# Nanobody substitutions against ribonuclease VapC

The target is bacterial ribonuclease VapC: MITAVDSSVLLDVFLPDPDHGPASAAALRRCLAEGSLIACDVVWAEVAPRFPSEDLVRRAMGELGVAFVAQDEETALLAGSAWRAYRRAGGRRERLVPGFLVGAHARLRADRLLTRDRGFYRRWFRGLRLVEPTP

The starting nanobody binder, numbered sequentially: QVQLVETGGGLVQPGGSLKLSCAASGSISRFLLMGWYRQAPGKQRELVATMFNFGSSFSEDSVKGRFTISRDNAKNTVYLQMNSLKPEDTAVYYCNAYDGGEGQKDYWGQGTQVTVSS

Here is the predicted structure of the unmutated complex.
Amino acid sequence: MITAVDSSVLLDVFLPDPDHGPASAAALRRCLAEGSLIACDVVWAEVAPRFPSEDLVRRAMGELGVAFVAQDEETALLAGSAWRAYRRAGGRRERLVPGFLVGAHARLRADRLLTRDRGFYRRWFRGLRLVEPTP
Amino acid sequence: QVQLVETGGGLVQPGGSLKLSCAASGSISRFLLMGWYRQAPGKQRELVATMFNFGSSFSEDSVKGRFTISRDNAKNTVYLQMNSLKPEDTAVYYCNAYDGGEGQKDYWGQGTQVTVSS
Repeated sequence: MITAVDSSVLLDVFLPDPDHGPASAAALRRCLAEGSLIACDVVWAEVAPRFPSEDLVRRAMGELGVAFVAQDEETALLAGSAWRAYRRAGGRRERLVPGFLVGAHARLRADRLLTRDRGFYRRWFRGLRLVEPTP
Repeated sequence: QVQLVETGGGLVQPGGSLKLSCAASGSISRFLLMGWYRQAPGKQRELVATMFNFGSSFSEDSVKGRFTISRDNAKNTVYLQMNSLKPEDTAVYYCNAYDGGEGQKDYWGQGTQVTVSS
């Protein structure tokens, strides 16, 4: 089972977030035990600034078992479709929100997405299986 | 402001062991990384071993298999168990804590001397 992970769950561990960190760490371990973990370029870019060097972000992601899997043309176009639907539904953002890239990547490259923001992904990525950290 | 205090340094013969302690004035679970650096005379400070807050740790190749980092969250203390000590391990050992959140700030102890000689 391939699990994509978003920045919220990884940042819970890396900041760390005192309320969400333990649950997010446990969810990452569980999802890795059930298969593999992946994260797209947007997620890597969002978490990397929390580390003192590129070497240390690579070590941390390696220790967590999170593989880098890039966006491609299909994931980008699916993100664009979801963005179009958001705008047609009255969405007020003027620029594409990175969550559309994350959701599209998870939909096409993984079996499920580990996230704390189930509402956003459930609304814009029908058929994407979601997993949440549990307290 | 977090204070880090190292103890456990000293003079030891080659092949001997030492255990370094780093006591923090506050919770160590708040830091992304805690670990140990060392600086030998005339050399740059180098990473020895570090531990991520999610429990994973690693050591540099030169000490792998000989040094083990561990922590006790209840005592807000990080340890470095040093076995099979060699003269080239002679250095001042510094505890470091790195905050991944607000400020992204390093905290350093004052260091403890480890000397390995006959």

All structures and binding outcomes here are computed predictions, not measurements.

## Mutant 1

In the binder's CDR2, Phe52 rests on target Arg59 and Ala60, and Phe54 on target Val13, Phe14, Ala60 and Leu64. Does p.Phe52Ser with p.Phe54Asp weaken or strengthen the grip?

Result: It weakens the predicted grip. The binder adopts another pose, with Ser52 hydrogen-bonding and Asp54 salt-bridging to target Arg123. These polar groups probably suit the original hydrophobic patch poorly.

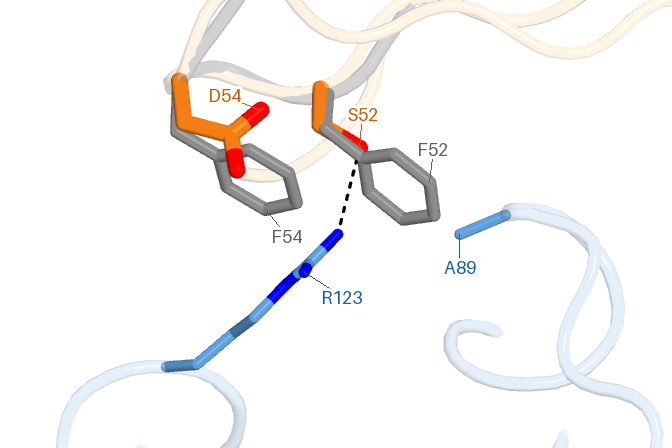
Substitutions p.Phe52Ser and p.Phe54Asp, with the old binder overlaid on the new pose: old side chains gray, new ones orange, target Ala89 and Arg123 blue. In every panel, a dashed line is a polar contact in that particular model; the text follows the consensus of the predictions, so the two can differ.

## Mutant 2

Binder Ser56, in CDR2, lies against target Glu63. Is p.Ser56Gly an improvement over the running best?

Result: Yes, a predicted improvement, and it is carried forward. Gly56 only grazes Glu63; removing the side chain may let the loop settle more comfortably.

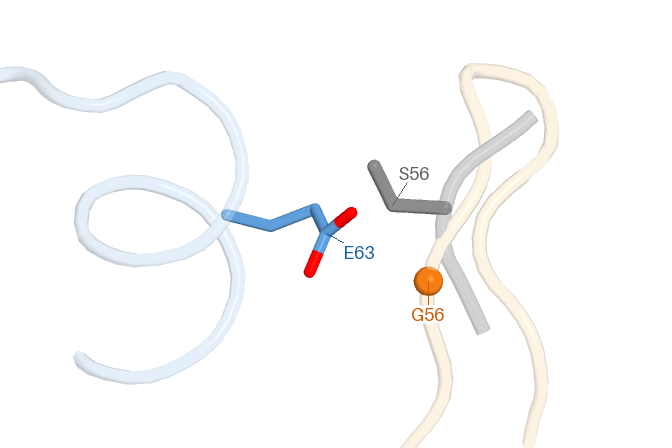
Substitution p.Ser56Gly beside target Glu63.

## Mutant 3

Binder Tyr98, in CDR3, hydrogen-bonds to the target's Arg50 backbone and covers its Phe51 and Pro52. Does p.Tyr98Leu make the binder stick better?

Result: No, predicted binding worsens. Of those contacts, leucine keeps only Pro52, which binder Leu33 no longer touches. The site seems to need a larger, hydrogen-bonding ring.

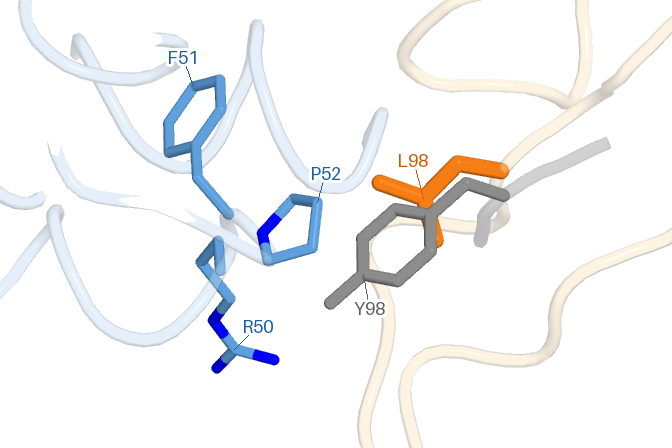
Substitution p.Tyr98Leu with target Arg50, Phe51 and Pro52.

## Mutant 4

Binder Phe31, in CDR1, just brushes target Pro16. Would p.Phe31Leu tighten or loosen the grip?

Result: Loosen it, by prediction. Leucine skims target Leu15 and Pro16, while binder Tyr98 loses its hydrogen bond to target Arg50. The phenyl ring may support the interface indirectly.

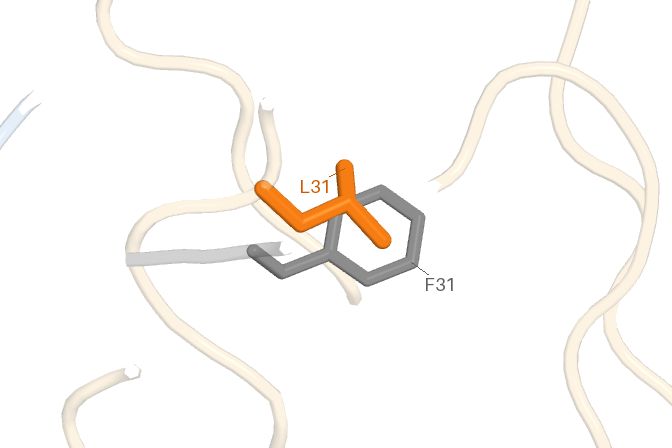
Substitution p.Phe31Leu, with no target residue near enough to draw.

## Mutant 5

Binder Leu32 (CDR1) meets target Phe14 and Phe51, and binder Lys105 (CDR3) lies near the similarly charged target Arg50. Does p.Leu32Phe with p.Lys105Tyr weaken or strengthen binding?

Result: It weakens modelled binding. Phe32 keeps the same partners, Tyr105 makes no lasting contact, and binder Leu33 leaves target Pro52. Crowding at position 32 may outweigh any relief from repulsion, though either substitution could be responsible.

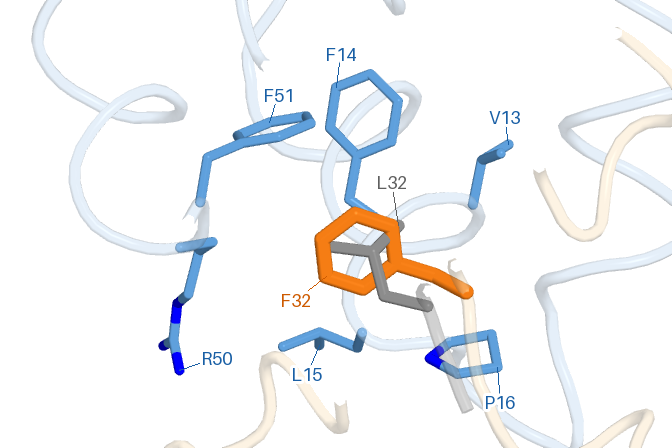
Substitution p.Leu32Phe near target Phe14, Arg50 and Phe51.

## Mutant 6

In the binder's CDR3, Gly100 hydrogen-bonds through its backbone to target Leu15 and Arg50, while Asp106 has no stable contact. Does p.Gly100Ser with p.Asp106Glu improve on the running best?

Result: Yes, predicted binding improves, and both are kept. Ser100 hydrogen-bonds to the backbone of target Phe14 and Leu15, and packs against Arg50 while still bonding to it. Glu106 finds no steady partner, but binder framework Glu60 gains a salt bridge with target Arg59. Serine may anchor the loop, although its contribution is not isolated.

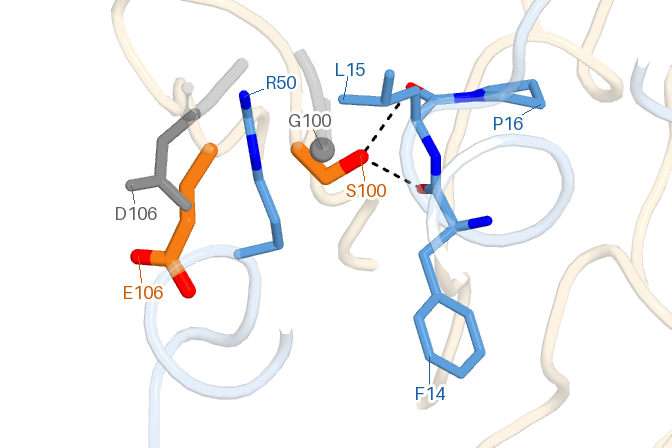
Substitutions p.Gly100Ser and p.Asp106Glu with target Phe14, Leu15, Pro16 and Arg50.

## Mutant 7

Binder Ser29 (CDR1) grazes target Pro16, and binder Phe52 now spans target Arg59, Ala60 and Glu63. Does p.Ser29Asn with p.Phe52Leu help the binder stick?

Result: No, computed binding is worse. Asn29 remains peripheral, while Leu52 retains Ala60 and Glu63 but misses Arg59. Losing the broad ring is the likelier cause.

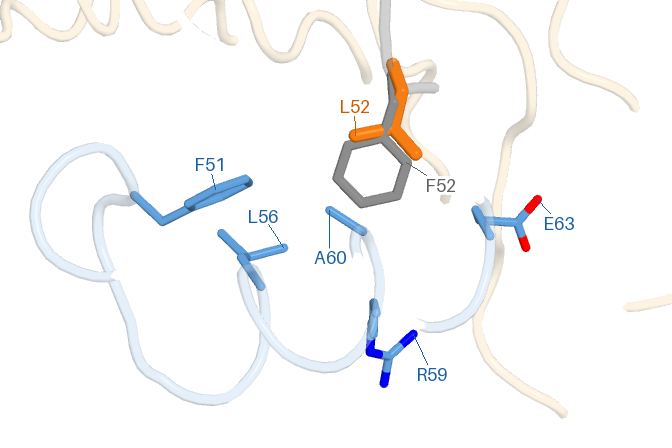
Substitution p.Phe52Leu facing target Arg59, Ala60 and Glu63.

## Mutant 8

Binder Ser29 and Gly56 lightly touch target Pro16 and Glu63, respectively. Would p.Ser29Gly with p.Gly56Ser tighten or loosen the hold?

Result: Loosen it, in the model. Gly29 has no steady contact. Ser56 rests on Glu63 and hydrogen-bonds to it, but binder Phe52 and Phe54 lose their packing there, and binder Glu60 loses its salt bridge. The new bond may come at the expense of better contacts nearby.

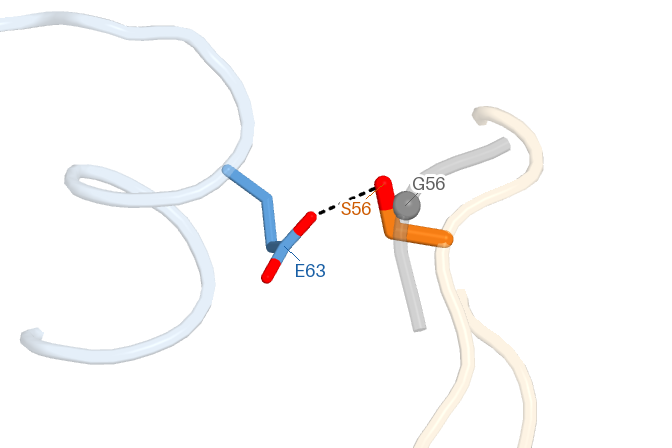
Substitution p.Gly56Ser beside target Glu63.

## Mutant 9

Binder Phe58 (CDR2) lies on target Leu56 and Arg59, and binder Ser100 bonds to target Phe14, Leu15 and Arg50. Does p.Phe58Val with p.Ser100Gly weaken or strengthen the grip?

Result: Neither, the predicted grip is essentially unchanged, and the running best stands. Valine keeps Leu56 and Arg59, and glycine's backbone bonds to Leu15 and Arg50. A smaller hydrophobe may suffice at 58 and serine may be dispensable at 100, unless opposing effects cancel.

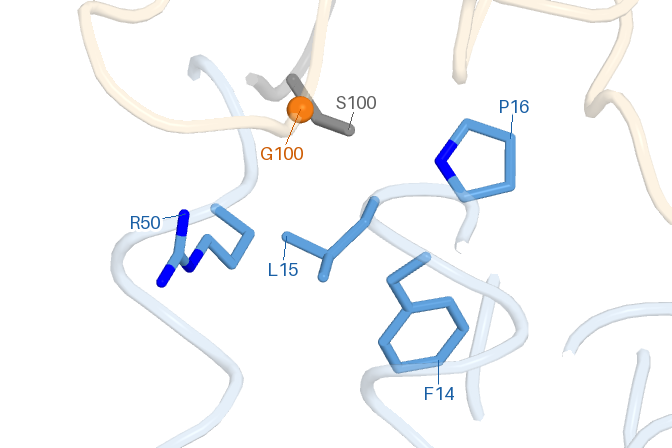
Substitution p.Ser100Gly with target Phe14, Leu15, Pro16 and Arg50.

## Mutant 10

Binder Asn53 (CDR2) and Gln104 (CDR3) hydrogen-bond to the target backbone at Val13 and Pro49, respectively. Is p.Asn53Tyr with p.Gln104Tyr an improvement?

Result: No, it is a predicted step backward. Tyr53 leans on target Pro16, and Tyr104 on target Pro49 and Arg50. This packing apparently cannot repay the loss of the amides' hydrogen bonds and binder Glu60's salt bridge.

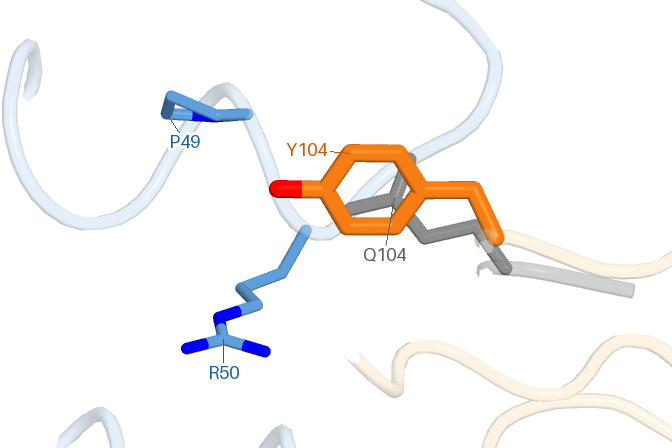
Substitution p.Gln104Tyr beside target Pro49 and Arg50.

## Mutant 11

Binder Tyr98 sits against target Arg50, Phe51 and Pro52 and bonds to the Arg50 backbone; its neighbor Asp99 has no lasting contact. Does p.Tyr98Trp with p.Asp99Glu make the binder stick better?

Result: Yes, it improves predicted binding, and both join the running best. Trp98 keeps the hydrogen bond and the packing on Phe51 and Pro52, while Glu99 remains unengaged. The broader ring plausibly fits better, but the pair shares the credit.

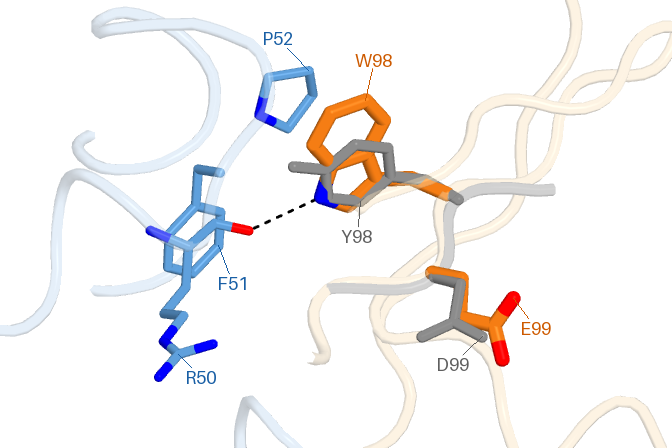
Substitutions p.Tyr98Trp and p.Asp99Glu with target Arg50, Phe51 and Pro52.

## Mutant 12

Binder Arg30 (CDR1) skims target Leu15 and Pro16, and binder Phe58 covers target Leu56 and Arg59. Would p.Arg30Tyr with p.Phe58Glu tighten or loosen the grip?

Result: The computed grip loosens. Tyr30 stays marginal, and Glu58 forms a salt bridge with Arg59 but gives up Leu56. That hydrophobic contact, which valine preserves, may matter more than the charge pair.

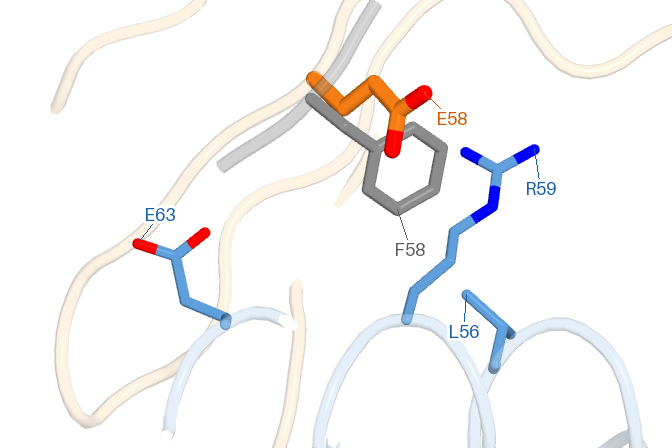
Substitution p.Phe58Glu near target Leu56, Arg59 and Glu63.

## Mutant 13

Binder Ser29 brushes target Pro16, while binder Phe52 lies across target Arg59, Ala60 and Glu63. Does p.Ser29Trp with p.Phe52Ile weaken or strengthen binding?

Result: It weakens predicted binding. Trp29 hardly reaches target Pro16 and Pro18. Ile52 picks up target Phe14 but, like leucine, loses Arg59, again suggesting that a flat ring suits this helix.

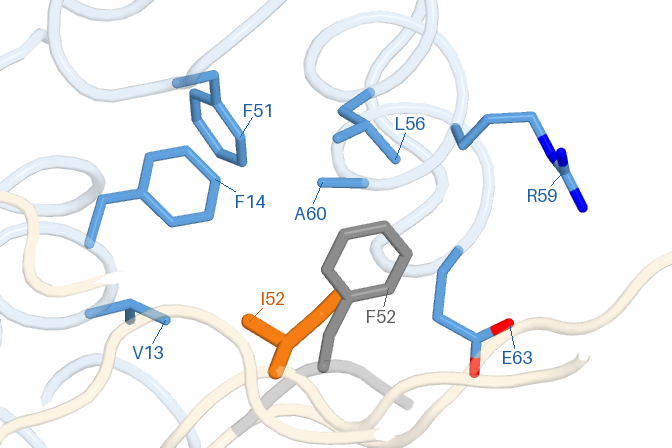
Substitution p.Phe52Ile among target Phe14, Arg59, Ala60 and Glu63.

## Mutant 14

Binder Phe52 and Phe54 together cover target Val13, Phe14, Arg59, Ala60, Glu63 and Leu64. Is p.Phe52His with p.Phe54Asn an improvement over the running best?

Result: No, it is a large predicted step backward. No reliable pose emerges, so new contacts cannot be assigned. Burying polar side chains against this largely nonpolar surface is probably costly.

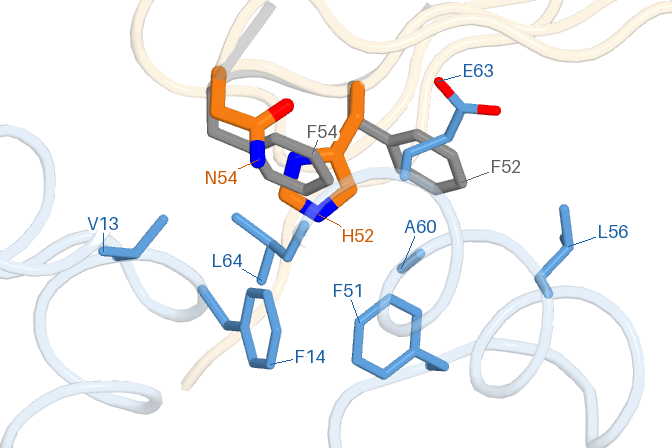
Substitutions p.Phe52His and p.Phe54Asn overlaid on the earlier pose, near target Val13, Phe14, Ala60 and Leu64.

## Mutant 15

Binder Leu32 nestles against target Phe14 and Phe51. Does p.Leu32Trp make the binder stick better?

Result: No, modelled binding is far worse. Trp32 leaves Phe14 and lies on target Arg50, Phe51 and Pro52. Binder Trp98 loses its Arg50 bond and Phe51 packing, and binder Ser100 its bond to Phe14. The bulky ring appears to compete with CDR3 for space.

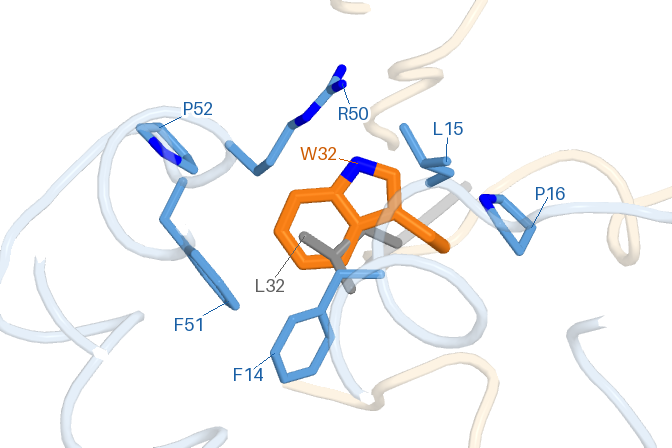
Substitution p.Leu32Trp with target Phe14, Arg50, Phe51 and Pro52.

## Mutant 16

Binder Gly56 grazes target Glu63, and binder Phe58 rests on target Leu56 and Arg59. Would p.Gly56Ser with p.Phe58Thr tighten or loosen the hold?

Result: Loosen it greatly, by prediction. Ser56 only brushes Glu63, and binder Phe54 loses its packing there. Thr58 misses Leu56 and scarcely reaches Arg59. Lost hydrophobic contact probably compounds the cost of restoring serine.

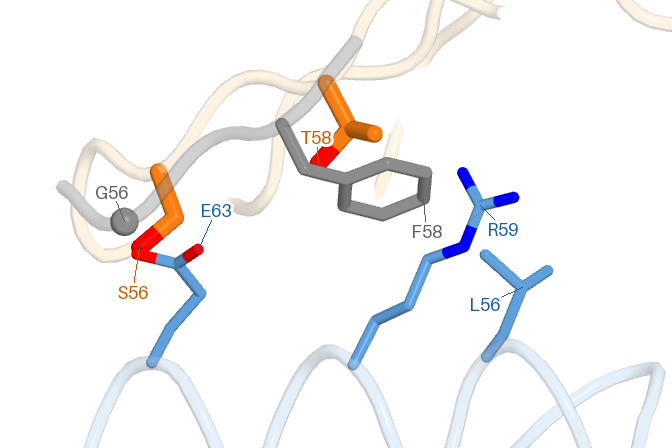
Substitutions p.Gly56Ser and p.Phe58Thr with target Leu56, Arg59 and Glu63.

## Mutant 17

Binder Leu33 (CDR1) presses on target Pro52, and binder Gly56 skims target Glu63. Does p.Leu33Glu with p.Gly56Arg weaken or strengthen the grip?

Result: It sharply weakens the predicted grip, leaving no trustworthy pose to explain why. A charge against proline's nonpolar ring, bulk in place of glycine, or both could be responsible.

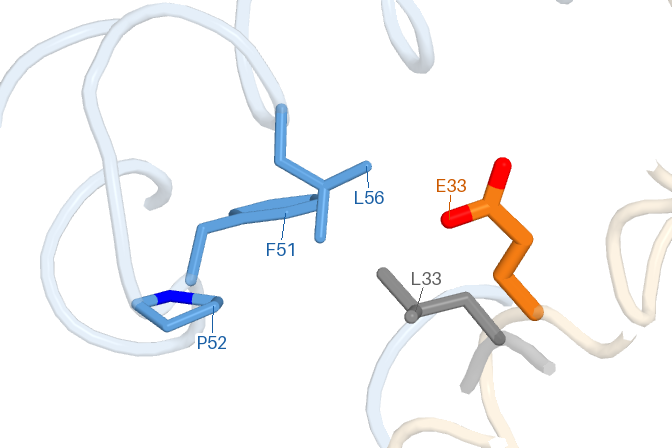
Substitution p.Leu33Glu with target Phe51, Pro52 and Leu56.

## What this target wants from a binder

The overall best design carries p.Ser56Gly, p.Tyr98Trp, p.Asp99Glu, p.Gly100Ser and p.Asp106Glu. Its interface is confidently modelled, and its predicted binding is far better than the starting design's.

Its sequence: QVQLVETGGGLVQPGGSLKLSCAASGSISRFLLMGWYRQAPGKQRELVATMFNFGGSFSEDSVKGRFTISRDNAKNTVYLQMNSLKPEDTAVYYCNAWESGEGQKEYWGQGTQVTVSS

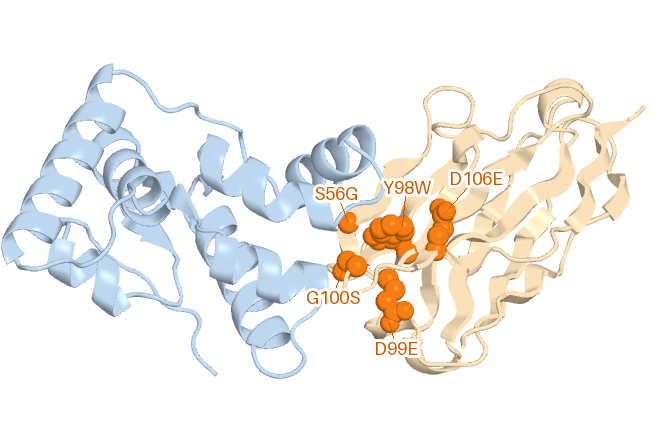
The final complex, with the target pale blue, the binder pale orange and side chains that differ from the start as orange spheres.

The predictions favor a hydrophobic CDR2 face against the target's helices: phenylalanine at binder positions 52 and 54, glycine at 56, and a nonpolar side chain at 58 that reaches target Leu56. Around target Phe51 and Pro52, they favor leucine at binder positions 32 and 33 and a hydrogen-bonding aromatic at 98, with tryptophan in the best design.

They also favor keeping hydrogen bonds to the target's backbone, through binder Asn53, Gln104 and a small residue at 100. Binder Phe31 is worth retaining despite its slight contact, whereas Glu99 and Glu106 have no demonstrated role of their own.

The predictions disfavor extra bulk at binder position 32, polar or charged replacements in the hydrophobic contacts, and new bonds gained by sacrificing existing packing. Many of these preferences come from paired substitutions, so the evidence is most direct at positions 31, 32, 56 and 98.